Designing a minibinder for 3-keto-5-aminohexanoate cleavage enzyme

The target is 3-keto-5-aminohexanoate cleavage enzyme, possibly a single domain of it. The site spans strands, loops and helices, with both hydrophobic and polar side chains.

Target sequence: MAAFNMGSMNYAIYSKKAKKFHWNTIFQNSFDDMIFYVEKMNEAGTIPEMECFDTGHIHNAQPLREMGLVPDNAVYSLVMGVLGGIPASTENLMHQIRQVPDGRHWQVIGISRKQWQLAAVAITMGGSFRVGLEDNFYLPNGEMAKSNGECVDAGVHLTHTMGREVATIDEAREMLNIPLVSPQATVNSQ

Starting binder, 92 residues: GLDLDDPNAVYFFMYDPESDDDVLEIRWYDKIEKEYFNKTIPLEDVSPELVDKLFELQEENEGLATEIAAEETKDVDSVIVQGGAASLILKN

The two are predicted to dock like this:
Amino acid sequence: MAAFNMGSMNYAIYSKKAKKFHWNTIFQNSFDDMIFYVEKMNEAGTIPEMECFDTGHIHNAQPLREMGLVPDNAVYSLVMGVLGGIPASTENLMHQIRQVPDGRHWQVIGISRKQWQLAAVAITMGGSFRVGLEDNFYLPNGEMAKSNGECVDAGVHLTHTMGREVATIDEAREMLNIPLVSPQATVNSQ
Amino acid sequence: GLDLDDPNAVYFFMYDPESDDDVLEIRWYDKIEKEYFNKTIPLEDVSPELVDKLFELQEENEGLATEIAAEETKDVDSVIVQGGAASLILKN
């Protein structure tokens, strides 16, 4: 499974305290760019993870589906809380979920402390979720996580508390129909 | 200390509610102490030149962050690691 962005967006690093931008540019990903990436993933037998930072990015998958470029097992990653995209809130996540076509795989990627609140919404709504230090430093109890292992343990615990189960690697591969390929391990395996 | 030339150092930009600003988090494995360390730098203290350098190193940083996350989660038979994060795929 390999990720790519489902469109262009403002990309910036802004200091709230200094009231200034350290970095301020455009992350460019045209339809031609998206077609190039998804065709390469299909040729490699890699499942596309479509990172959607706002509603328009979810909508951009529609022409790619109509062109036959988006396999049925492609994953919609609903990224919430990156500056330039949709703000992280329960209301906004529900809006993004409603934009995903019925029967498609999706997960939430919640930025910062709202990762856990949004994970709970995803669990409730029949989706999956991402945790870890790239996105958020804090455990649900407010303490800083020491490792990705602690984040995952908390995520598994939340899933079980809410009455769902986390798929094993083999079960996830079956659900997503992931082939055993790619020497550049972007897919976790033992 | 902070050394972006350390081949085991990875970095993240993330909001820190204690400082009410974004921070640069650097993590590395210290082979002498045999443990991971971190340093948190308030974004206001990060020079624009450092941000530019980190952006140039983004691809290498993402690869190393994935390796570290994979090592940190190797005992969990239920995650898909990508970047410095892990996806939990839920059964319906």

All structures here are computed, so read every binding effect as a prediction and none as a measurement. Each trial makes substitutions in the incumbent, the best binder so far, and they carry forward only if the variant outperforms it.

Problem 1. True or false: with E44I, D52L and V81N, predicted binding falls below the incumbent's.

Solution. True, far below, and no reliable complex emerges. In the incumbent, loop residue E44 rests on target K17, helical D52 grazes target W23, and strand residue V81 meets target N188. The trial cannot separate their effects.

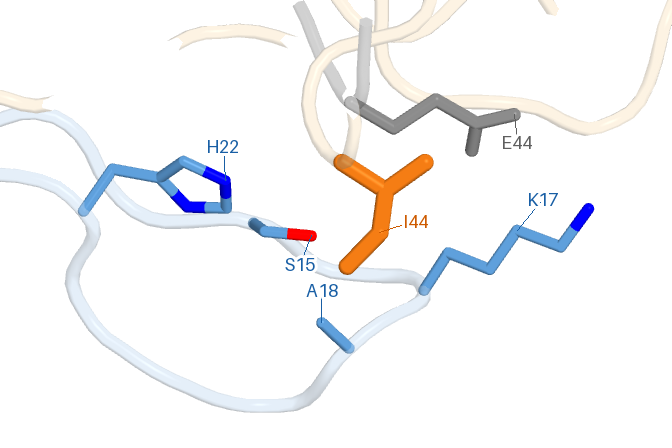
E44I near target S15, K17 and H22, with the old side chain gray, the new one orange and target residues blue. Each close-up shows one of several predicted models, with close polar atoms joined by dashes; the text counts only contacts that most of the models share.

Problem 2. For the F55Y, E72D, T73D variant, which way does predicted binding move?

Solution. Sharply downward, with no dependable pose. On the binder's helix, F55 lies against target Y11 and W23, E72 hydrogen-bonds to target N148, and T73 touches that asparagine. Shortened reach at 72 or added polarity at the others could be responsible.

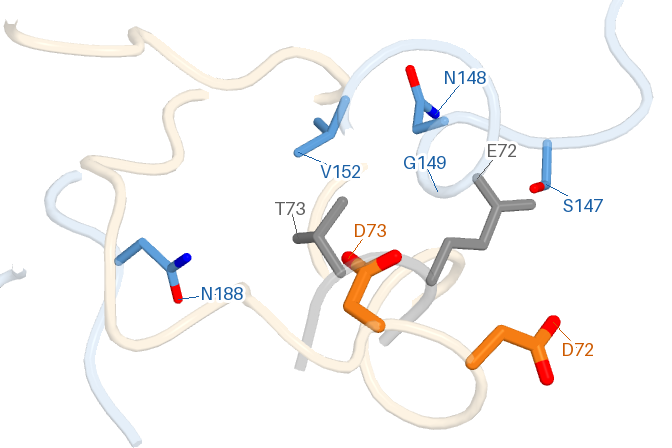
E72D and T73D, laid onto the earlier pose, near target S147, N148 and V152.

Problem 3. Will F13W let the binder engage the target more strongly in the model?

Solution. No, less strongly. Either ring on the binder's first strand touches target I13, but neighboring M14 loses target D135 and N136, and binder D16 loses its hydrogen bond to target Y138. The larger ring may displace its neighbors.

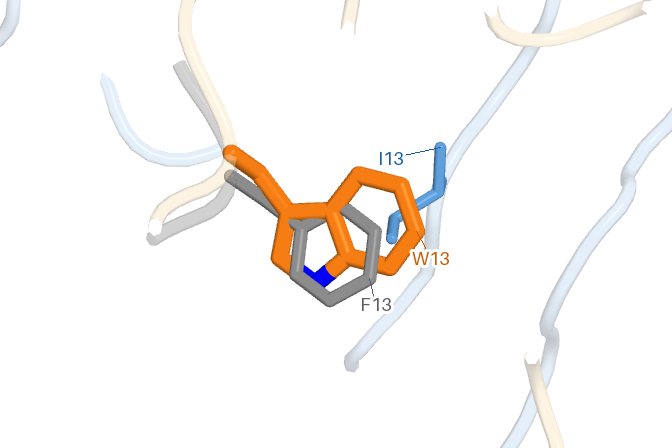
F13W beside target I13.

Problem 4. Would predicted binding be better or worse after M14Q, Q82R and L88F?

Solution. Worse. Binder Q14 hydrogen-bonds to target S112 but gives up methionine's packing on target D135, N136 and F137. Binder R82 pairs with target E49 yet sits near the like charge of target R130. Binder F88 reaches further, to target V131 and V152. These new contacts bring no net gain.

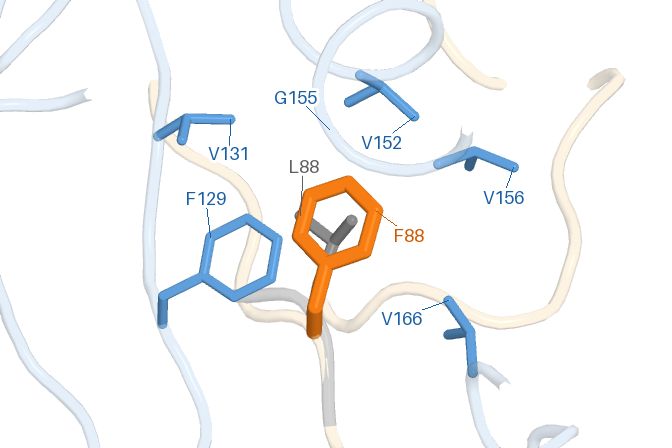
L88F among target F129, V131, V152 and V156.

Problem 5. Rate F13Q, E25K and E72Y together as positive, negative or null for predicted affinity.

Solution. Negative, most likely, and the pose shifts. Binder Q13 trades target I13 for S112 and F137. On the second strand, K25 hydrogen-bonds to target Y138 but brings positive charge near target R113. Binder Y72 loses glutamate's hold on target S147 and N148.

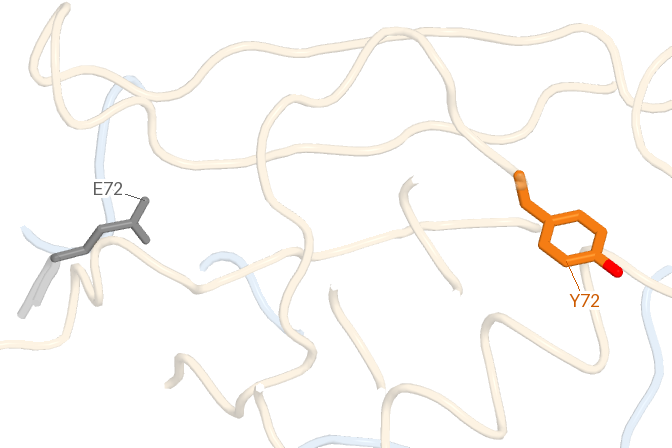
E72Y, with the old binder laid onto the new pose and no target residue close enough to draw.

Problem 6. True or false: with D52L alone, the binder is predicted to bind less well.

Solution. False; it binds about as well. Aspartate and leucine both merely brush target W23. This suggests that trial 1 suffered from its other substitutions or from the combination.

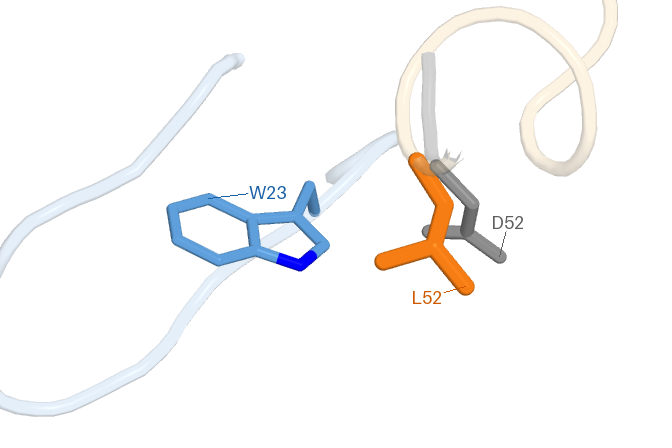
D52L beside target W23.

Problem 7. For the R27M variant, indicate the direction of any predicted change in binding.

Solution. Downward. On the second strand, methionine keeps arginine's packing against target L133 but cannot replace its hydrogen bond to the backbone of target K146. That bond probably matters, and new contacts from binder Y36 do not compensate.

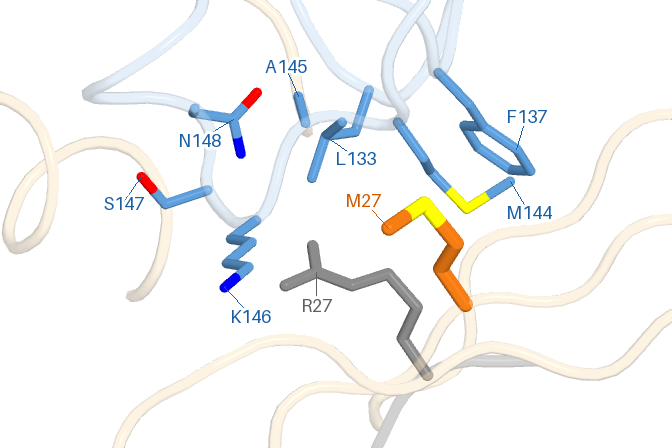
R27M near target L133, F137 and K146.

Problem 8. Is N92D expected to strengthen binding?

Solution. No, it stays about the same. The binder's terminal residue only skims target R164 in either form, and the added negative charge forms no salt bridge.

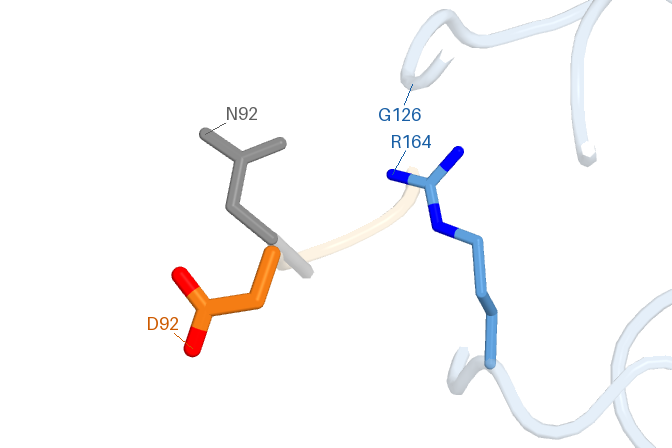
N92D near target G126 and R164.

Problem 9. Would the modeled binder do better or worse after E72L?

Solution. Far worse, with no credible pose. Glutamate accepts hydrogen bonds from both the backbone and side chain of target N148, which leucine's side chain cannot do. This lone substitution suggests that E72 anchors the helix.

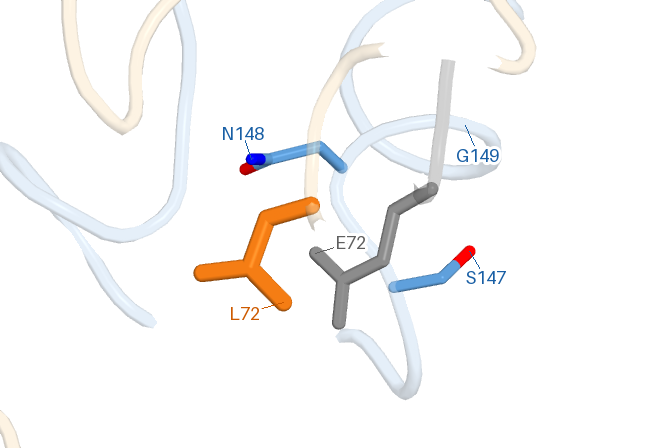
E72L near target S147, N148 and G149.

Problem 10. Rate F12Y, M14I and D21S together for predicted affinity.

Solution. Negative, most likely. Binder Y12 leaves target L133 and E134 for I111 and S112. Branched I14 loses methionine's contacts, and loop residue S21 loses aspartate's hydrogen bonds to target S15, K16 and K17. Any of these could contribute.

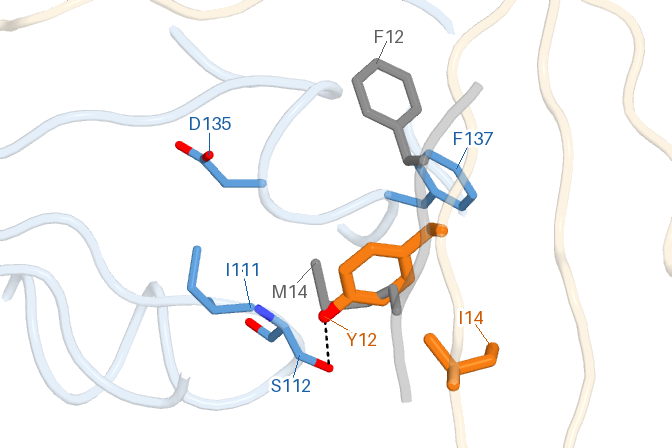
F12Y and M14I, with the old binder laid onto the new pose, near target I111, S112, D135 and F137.

Problem 11. True or false: S78G weakens predicted binding.

Solution. False; it improves, and this variant becomes the incumbent. In a binder loop, serine's packing on target V166 gives way to glycine's light contact with target A167 through I169. Binder D77 now meets target T168, and binder I89 reaches target M175. Losing the hydroxyl or gaining flexibility may help the loop settle.

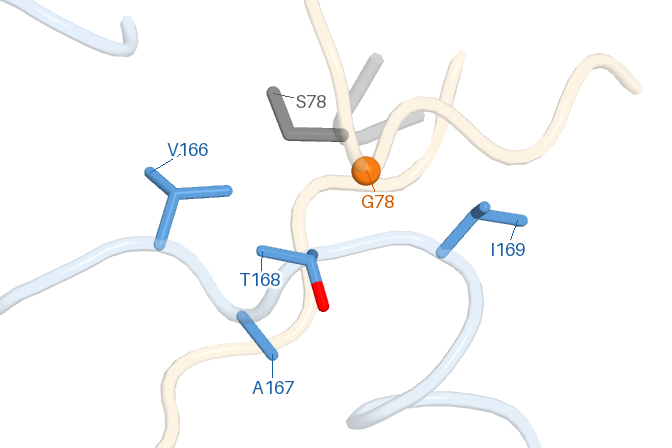
S78G near target V166, A167, T168 and I169.

Problem 12. For the P48K variant, which way does predicted binding move?

Solution. No directional change. Neither proline nor lysine at this helix position keeps a lasting contact with the target, which plausibly explains the tolerance.

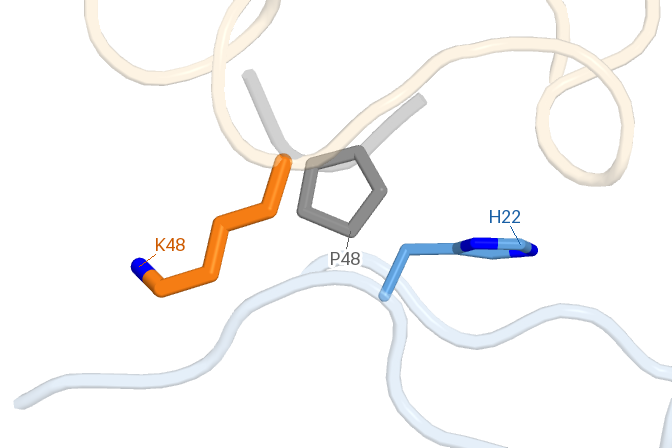
P48K near target H22.

Problem 13. Will F12H, D77Q and L90Y strengthen modeled binding?

Solution. No, it is much weaker, and the pose becomes uncertain. In the incumbent, F12 lies on target L133, D77 hydrogen-bonds to the backbone of target I169, and L90 nestles among target I123, F129, T159 and V166. Tyrosine may crowd that pocket, though its effect is not isolated.

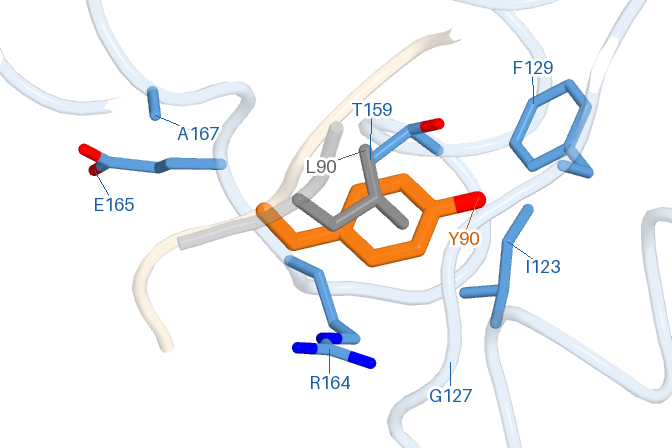
L90Y among target I123, F129, T159 and R164.

Problem 14. Would predicted binding be better or worse after R27E?

Solution. Worse, apparently. The incumbent's arginine hydrogen-bonds to the backbone of target A145 and K146, whereas glutamate only grazes target L133 and F137. Together with R27M, this suggests the position needs a long hydrogen-bond donor.

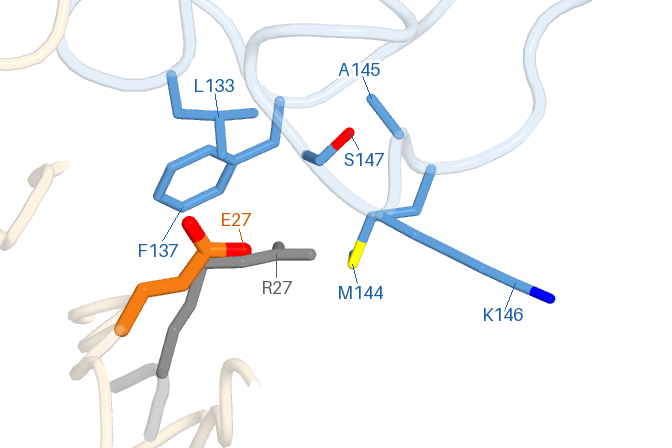
R27E near target L133, F137, A145 and K146.

Problem 15. Rate V79M, I89V and L90Y together for predicted affinity.

Solution. Strongly negative, with no trustworthy pose. In the incumbent's loops, V79 touches target V152, I89 packs against target A172, M175 and L176, and L90 fills its pocket. L90Y again falls under suspicion, but again has company.

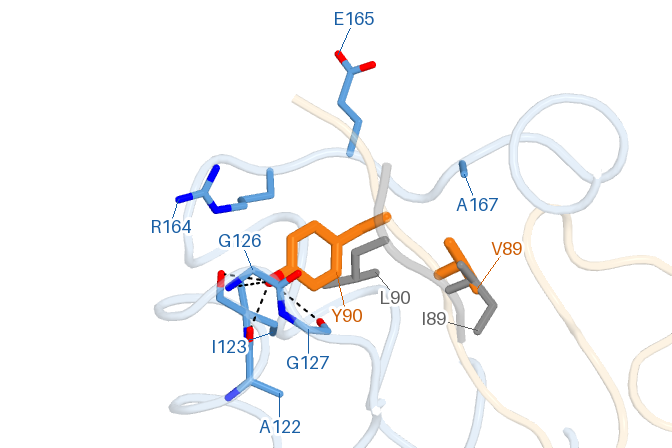
L90Y and I89V near target I123, R164 and A167.

Problem 16. True or false: D21L, E25D and L88F lower predicted binding.

Solution. True. Binder L21 still touches target K17 but forfeits aspartate's hydrogen bonds, while binder D25 stays on target F137. Binder F88 again widens its hydrophobic contact. The lost polar bonds or the ring's bulk may explain the decline.

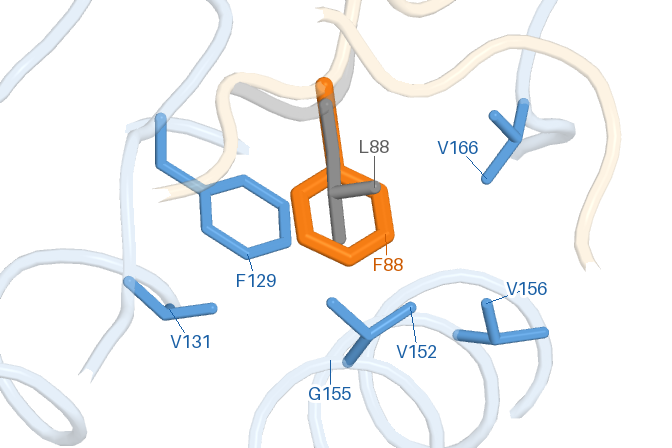
L88F among target F129, V131, V156 and V166.

Problem 17. For the E72K variant, indicate the direction of any predicted change in binding.

Solution. Steeply downward, with no convincing complex. Lysine is long and polar but cannot accept hydrogen bonds from target N148. Every variant tried at 72 fits a need for an acceptor with glutamate's reach and shape.

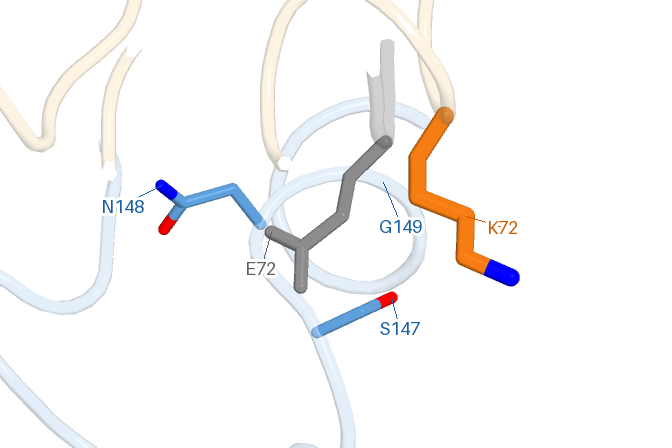
E72K near target S147, N148 and G149.

Problem 18. Will M14L, P48K and G78A let the modeled binder engage the target more strongly?

Solution. Yes, much more strongly, and all three carry forward. Binder L14 keeps target N136 and F137 while exchanging E134 and D135 for S112. Binder A78 restores packing on target V166 without serine's hydroxyl, and K48 just brushes target H22 and W23. Nearby, binder Y15 gains target I13, Y14 and L83. P48K alone was neutral, which points toward the other two, but neither is isolated.

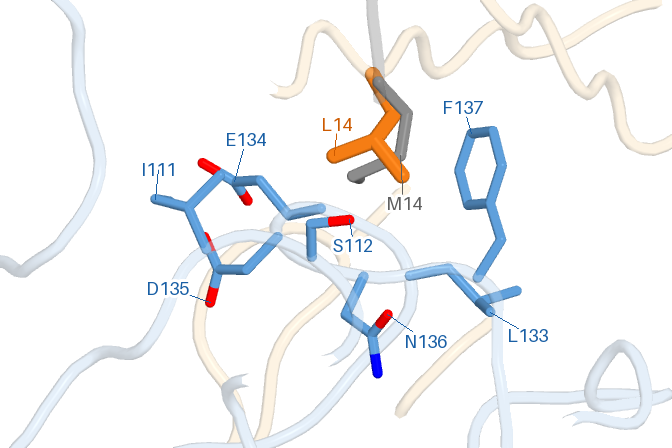
M14L near target S112, N136 and F137.

This variant is the best overall. It differs from the start by M14L, P48K and S78A, and has a confidently modeled interface and far better predicted binding.

Final binder: GLDLDDPNAVYFFLYDPESDDDVLEIRWYDKIEKEYFNKTIPLEDVSKELVDKLFELQEENEGLATEIAAEETKDVDAVIVQGGAASLILKN

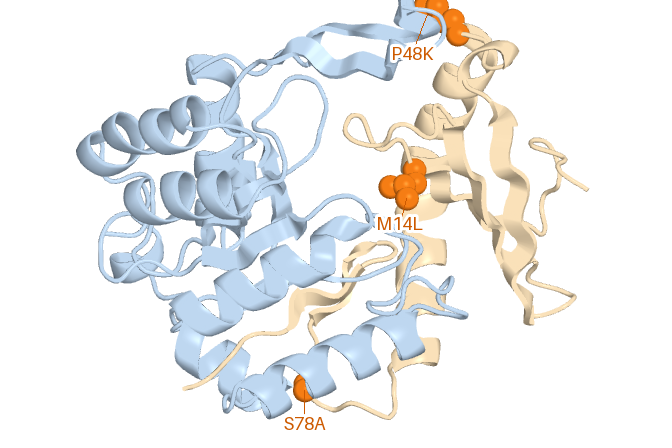
The whole final complex, target pale blue and binder pale orange, with side chains that differ from the start as orange spheres.

The predictions favor a binder that keeps glutamate at 72 to accept hydrogen bonds from target N148, and arginine at 27 to donate to the target backbone around A145. Avoid leucine or lysine at 72, methionine or glutamate at 27, and tryptophan at 13, since each lowers predicted binding on its own.

The best model also pairs binder residues 84 through 91 with the target backbone, placing L88 on target F129 and V156 and L90 between target I123 and V166. Aromatic replacements at these leucines appear only in poorer combinations, so aliphatic side chains are the safer choice. Binder F12 and L14 cover target F137, binder F55 meets target Y11 and W23, and acidic binder residues D20 and D22 engage target S15 through K17. At 78, the predictions favor a small residue without a hydroxyl, while positions 48, 52 and 92 tolerate the single substitutions tried.